Mutations in a minibinder against ribosomal protein uL22

The target was large ribosomal subunit protein uL22.

Target sequence: MESRATAKFMRVSPRKTRLVARNIDGLPVEDAMNLLRFTPNKPAGVLYDVLRSALANAQQMPGVDVDAMVVKQVVVNEGPSWKRFLPRAQGRATRIKKRTSHITVILAEGQE

Starting binder sequence: PSLEERARAKAKQLMSELPPKYYNKSYRLKKDGDGLLIIVEAEFIEDGIPSTDLLKNDFDENQ

Folding the sequences together gives this model.
Amino acid sequence: MESRATAKFMRVSPRKTRLVARNIDGLPVEDAMNLLRFTPNKPAGVLYDVLRSALANAQQMPGVDVDAMVVKQVVVNEGPSWKRFLPRAQGRATRIKKRTSHITVILAEGQE
Amino acid sequence: PSLEERARAKAKQLMSELPPKYYNKSYRLKKDGDGLLIIVEAEFIEDGIPSTDLLKNDFDENQ
Repeated sequence: MESRATAKFMRVSPRKTRLVARNIDGLPVEDAMNLLRFTPNKPAGVLYDVLRSALANAQQMPGVDVDAMVVKQVVVNEGPSWKRFLPRAQGRATRIKKRTSHITVILAEGQE
Repeated sequence: PSLEERARAKAKQLMSELPPKYYNKSYRLKKDGDGLLIIVEAEFIEDGIPSTDLLKNDFDENQ
């Protein structure tokens, strides 16, 4: 039994989001949700929303024990990006990319 | 209409424009600075797996 949720076009860095995602990979859903609740950054908030939606999908299925659900996989793909100029302290403008992410959380029933 | 009321109207429009594979739709609003973030949640089945897409839309006074 699997369920998934995907957030698209989130204005969070793929790299920062992958760092947070590593912390929840393989955890029971309850533990992952608690970890994300106590991680005060935007990628953690986004991951919490996605995880909650994936859990809600699983709860609709008959015979599913949500207390046995684990985070099977978190996939963070780079979304579209755009560029803009940022003034620098050294008096020089720098071109920067504003990156977005597509974030997928896959849950599965664990054996424990 | 207030910013929240306009955002709700926009969210309903976005839900009505979704492709037919999405069979269950809802939305929520979150504060994002001085504006609102519209998150549309839409459910579908892909390869036998129950799935949800969360589609983000920014909404502010300059829409």

All structures and changes in binding described here were predicted by computation, and none was measured.

(1) The first mutant changed the binder's K to W at position 30 and S to Q at position 51. In the starting design, the initial baseline, K30 formed a salt bridge with target D49 and S51 lay against target R4. Predicted affinity fell sharply, and no reliable complex was obtained. Loss of the charge pair may have contributed, although the two mutations could not be separated.

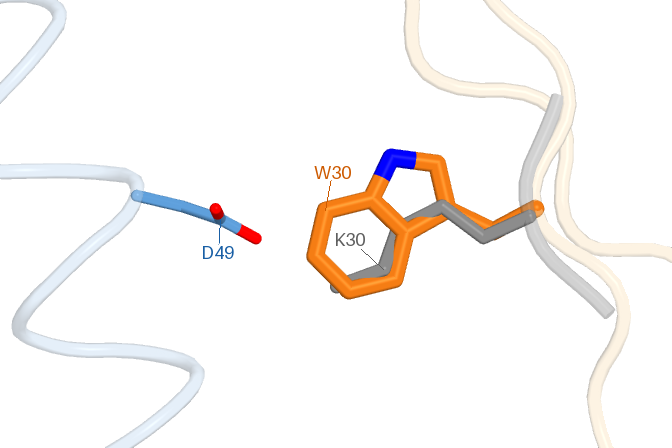
K30W overlaid on the baseline pose beside target D49, with the old side chain in gray, the new one in orange and the target in blue. Only one of the repeated predictions is pictured each time, with dashes for its possible hydrogen bonds; the text follows the consensus of the predictions, so the two can differ.

(2) E became F at position 43, and T became V at position 52. E43 had grazed target N57 and Q60, while T52 had hydrogen bonded to target N57 and, backbone to backbone, to target R4 and T6. The ranking was essentially unchanged, and the baseline was kept. F43 rested on target N57, and V52 preserved the backbone bonds while contacting target A5 and S53. Valine, branched like threonine, probably sustained the strand pairing.

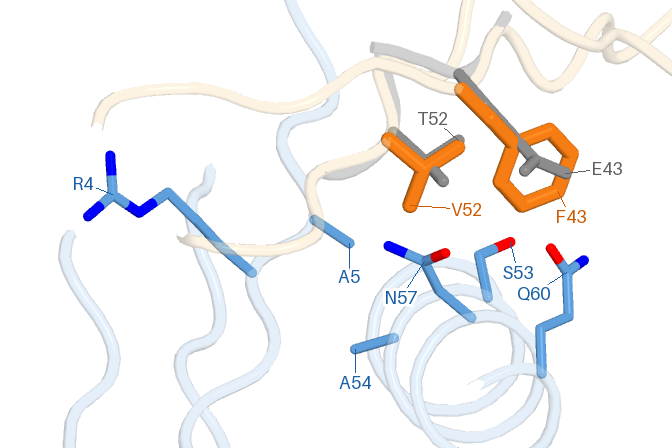
T52V and E43F with target R4, A5, S53, N57 and Q60.

(3) This mutant combined I to E at position 49 with D to H at position 53. I49 had lain along target E2, S3 and R4, and D53 had paired with target K8. It ranked far lower and could not be placed with confidence. Plausible causes were an acid near target E2 and removal of the salt bridge.

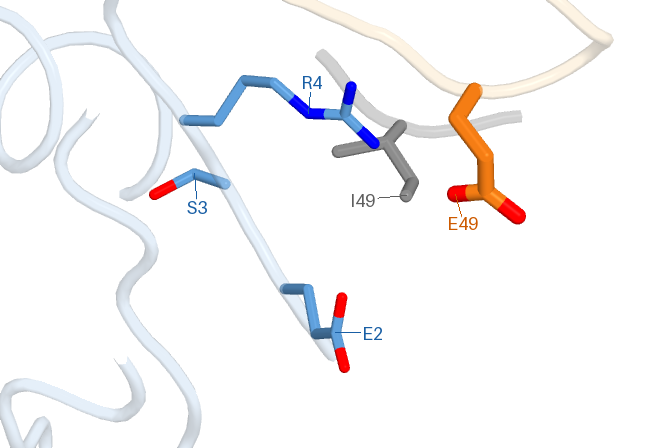
I49E overlaid on the baseline pose, with target E2, S3 and R4.

(4) The next mutations were L to G at position 55 and K to R at position 56. L55 had contacted target K8, and K56 had touched target M10, close to the like charge of target R11. The pair was predicted to diminish binding greatly, leaving the binding mode uncertain. Glycine probably cost packing and loosened the strand, while arginine retained the positive charge.

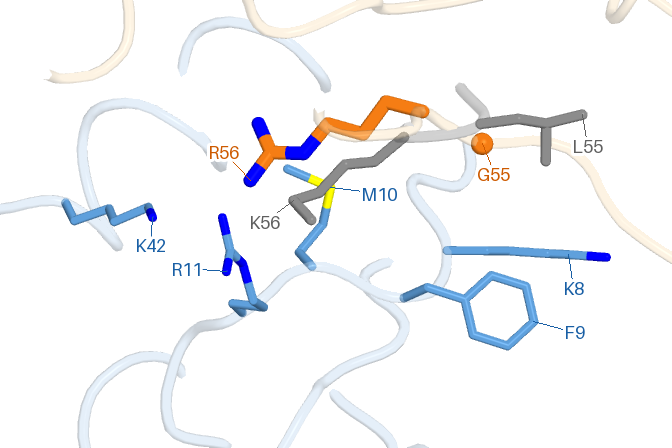
L55G and K56R overlaid on the baseline pose, with target K8, F9, M10, R11 and K42.

(5) S was changed to Y at position 51, and L to I at position 54. S51 had touched target R4; L54 had sat against target A7 and bonded to the backbone of target T6 and K8. The mutant was expected to be a weaker binder. No dependable pose emerged, so a poor fit of either the bulky tyrosine or the differently branched isoleucine remained conjecture.

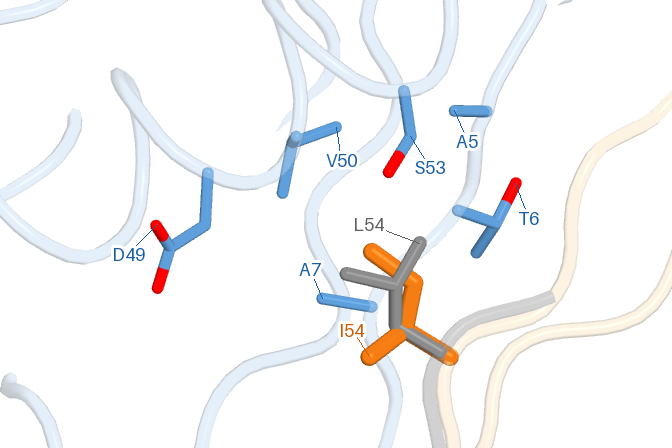
L54I overlaid on the baseline pose, with target T6, A7, D49 and V50.

(6) This mutant carried E to S at position 43 and P to L at position 50. E43 had only brushed the target, whereas P50 had contacted target M61 and made a backbone hydrogen bond with target R4. Predicted affinity fell, and the complex was poorly defined. Proline's rigid ring may have helped shape the start of the pairing strand.

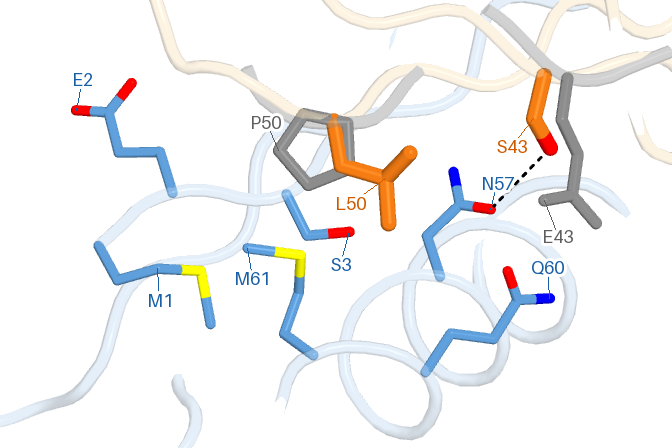
P50L and E43S with target S3, N57, Q60 and M61.

(7) I was replaced by V at position 49, and T by E at position 52. I49 had covered target E2 to R4, and T52 had hydrogen bonded to target R4, T6 and N57. The mutant was predicted to bind much more weakly and gave no trustworthy pose. A long, charged side chain may have suited position 52 poorly, and valine may have offered less packing at 49.

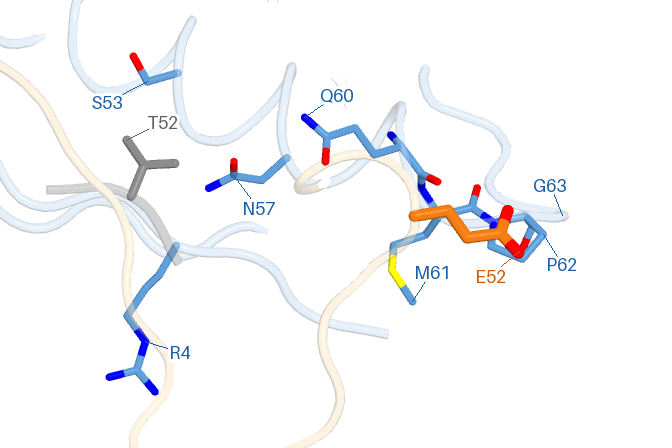
T52E overlaid on the baseline pose, with target R4, S53, N57, Q60 and M61.

(8) The mutations were L to Y at position 36, which had no stable target contact, and L to I at position 55, which had leaned on target K8. Predicted affinity rose markedly, and this mutant became the baseline. I55 packed against target F9, Y36 still made no lasting contact, and binder E41 gained a hydrogen bond to target S53. Isoleucine's preference for strands may have steadied the pairing, though Y36 could have acted through the binder's fold.

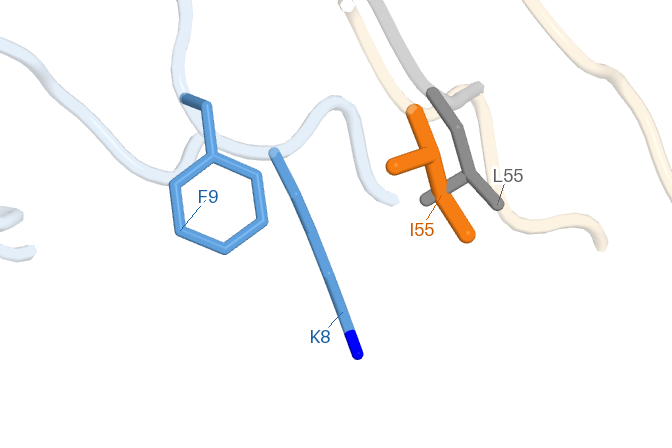
L55I with target K8 and F9.

(9) E became P at position 43, and K became L at position 56. In the new baseline, E43 hydrogen bonded to target Q60, while K56 bonded to the backbone of target K8 and touched target F9 and M10, near R11. The mutant ranked higher, and both mutations were carried forward. P43 made no persistent contact. L56 kept the backbone bond and nestled against target K8, M10 and V46, while binder R28 and D32 gained salt bridges to target D49 and K42, respectively. Leucine probably matched this nonpolar patch and relieved repulsion from target R11.

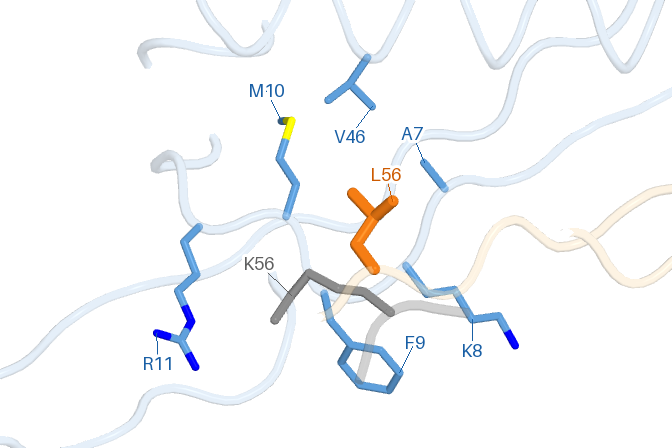
K56L with target K8, F9, M10, R11 and V46.

(10) This mutant paired P to A at position 50 with L to N at position 54. Besides their backbone bonds, P50 had contacted target N57 and M61, and L54 target A7, D49 and V50. It was expected to be a far weaker binder, and its placement was unresolved. Polar asparagine was probably a poor substitute against A7 and V50, and losing proline may have added to the cost.

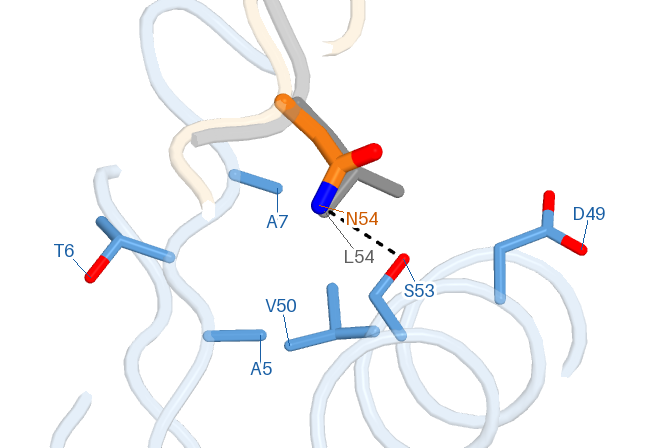
L54N with target A5, A7, D49, V50 and S53.

(11) R was changed to V at position 28, and S to D at position 51. R28 had formed a salt bridge with target D49, near the positive target R52; S51 had scarcely reached target R4 and N57. Predicted affinity fell. D51 gained a salt bridge with target R4, but V28 lost hold of the target, and the links from binder D32 to target K42 and binder E41 to target S53 disappeared. The new charge pair apparently did not offset these losses.

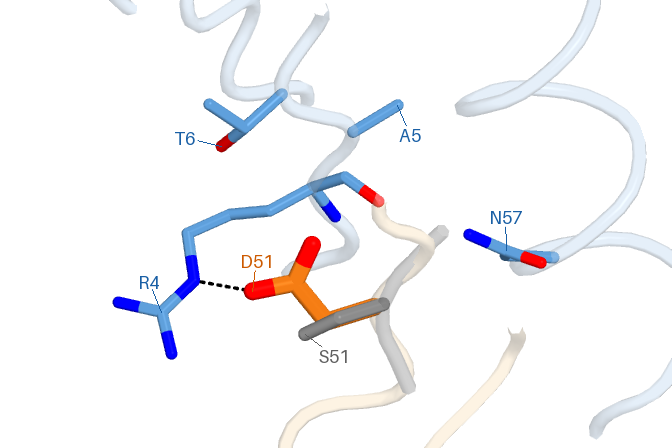
S51D with target R4, A5, T6 and N57.

(12) The mutations were T to K at position 52 and L to E at position 56. The T52 side chain had lain by target S53 and N57, and L56 against target K8, M10 and V46. The mutant ranked far lower. Backbone pairing survived, but K52 lacked the hydrogen bond to N57, and E56 lost V46 while bonding to the backbone of target R11. Binder D32 switched from target K42 to R11, and both salt bridges to target D49 vanished. Charges at these positions may have displaced useful packing.

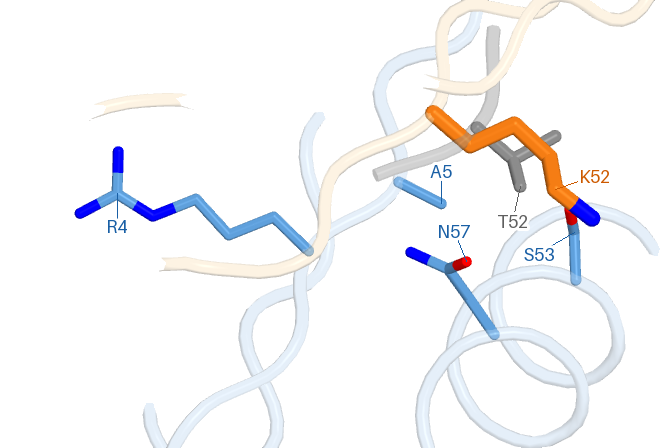
T52K with target R4, A5, S53 and N57.

(13) E became A at position 46, which had skimmed target R4, and L became F at position 56, which had contacted target K8, M10 and V46. The pair was predicted to diminish binding. A46 had no regular partner, and F56 touched target A7 and M10 but not V46. Binder L54 lost target A7, and binder D58 its salt bridge with target K42. The ring may have crowded its neighbours, suggesting that shape mattered alongside hydrophobicity.

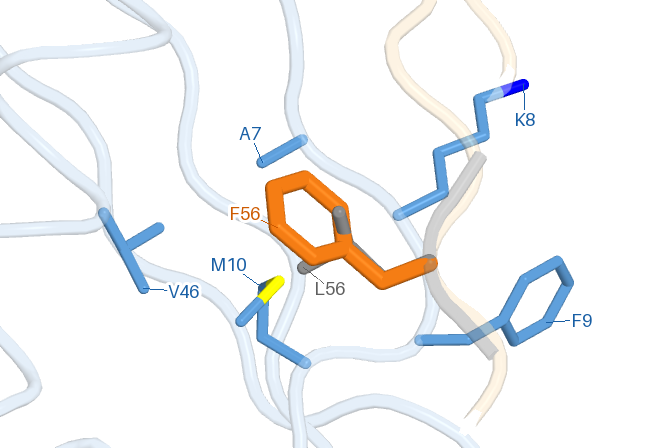
L56F with target A7, K8, F9, M10 and V46.

(14) Two loop residues without sustained target contacts were mutated, Y to E at position 23 and K to I at position 25. The mutant was predicted to bind more tightly and became the baseline. Neither new residue engaged the target, and binder E41 lost its hydrogen bond to target S53. The contacts did not explain the gain.

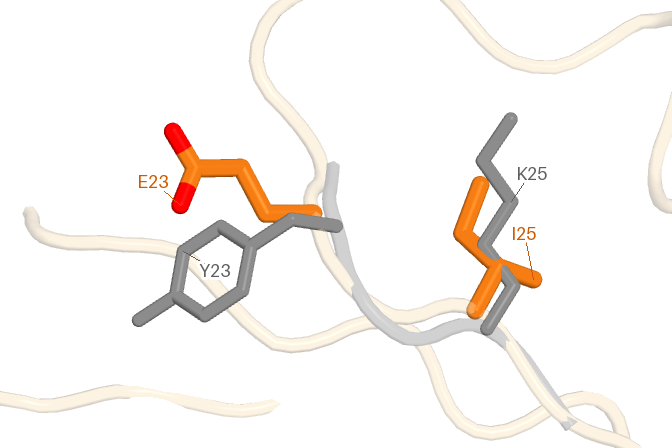
Y23E and K25I, with no target residue near enough to be drawn.

(15) This mutant changed R to Y at position 28 and L to D at position 56. R28 had paired with target D49, and L56 had rested on target K8, M10 and V46. Predicted affinity fell steeply. Y28 hardly reached D49, D56 kept its backbone bond but packed only against M10, and binder D32 and D58 lost their salt bridges to target K42. Lost charge pairs and reduced nonpolar contact probably both contributed.

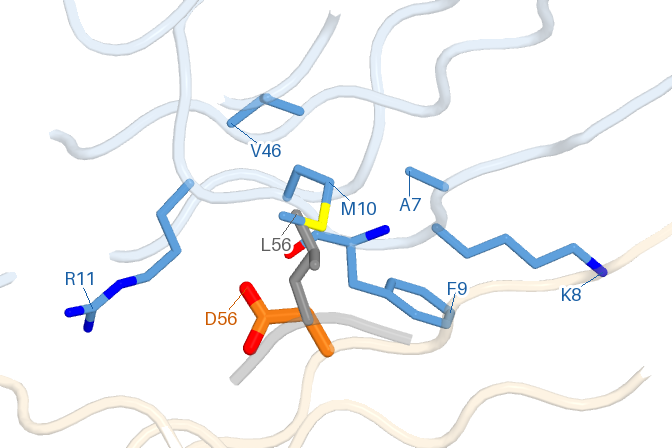
L56D with target K8, M10, R11 and V46.

(16) In the binder, D became N at position 47 and N became F at position 57; neither had touched the target consistently. Predicted affinity stayed about level, and the baseline was retained. The salt bridge from binder E46 to target R4 was lost, but the new side chains also stayed off the target, which may explain the tolerance.

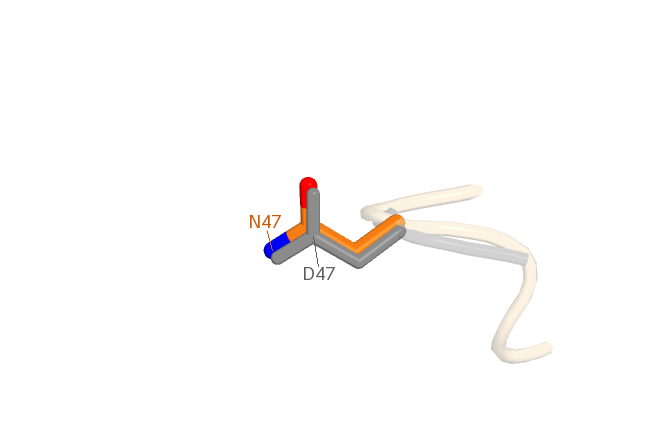
D47N, with no target residue within drawing range.

The best design was mutant 14, which carried Y23E, K25I, L36Y, E43P, L55I and K56L. It ranked far higher than the starting design, and its interface was predicted with confidence.

Final binder sequence: PSLEERARAKAKQLMSELPPKYENISYRLKKDGDGYLIIVEAPFIEDGIPSTDLILNDFDENQ

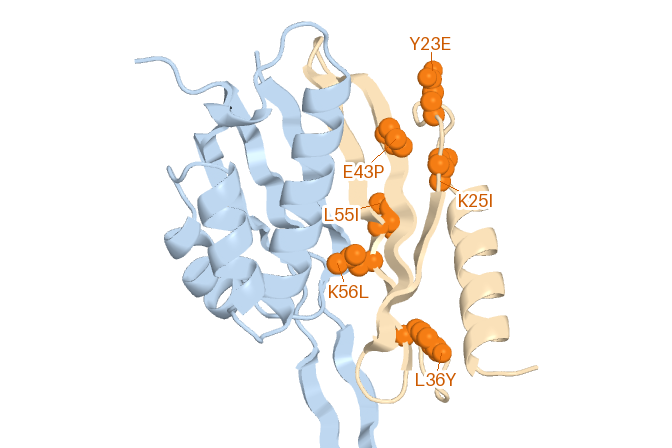
The final complex, with the target in pale blue, the binder in pale orange and side chains that differ from the start as orange spheres.

The predictions favored a binder strand whose positions 50, 52, 54 and 56 paired with the backbone of target R4, T6 and K8. Because mutations came in pairs, preferences at single positions were inferences. They pointed to isoleucine at 49 along target E2 to R4, proline at 50 against target M61, and a small branched residue, threonine or valine, at 52. Further along, they favored leucine at 54 against target A7, isoleucine at 55 against target K8 and F9, and leucine at 56 against target M10 and V46.

Around this strand, the preferred design placed complementary charges: binder R28 and K30 at target D49, E46 at target R4, D53 at target K8, D32 and D58 at target K42, and D58 also at target R11. The predictions disfavored mutants that removed the partners of target D49 or K8, replaced P50, or placed a charge at 49, 52 or 56, asparagine or isoleucine at 54, glycine at 55, or phenylalanine at 56.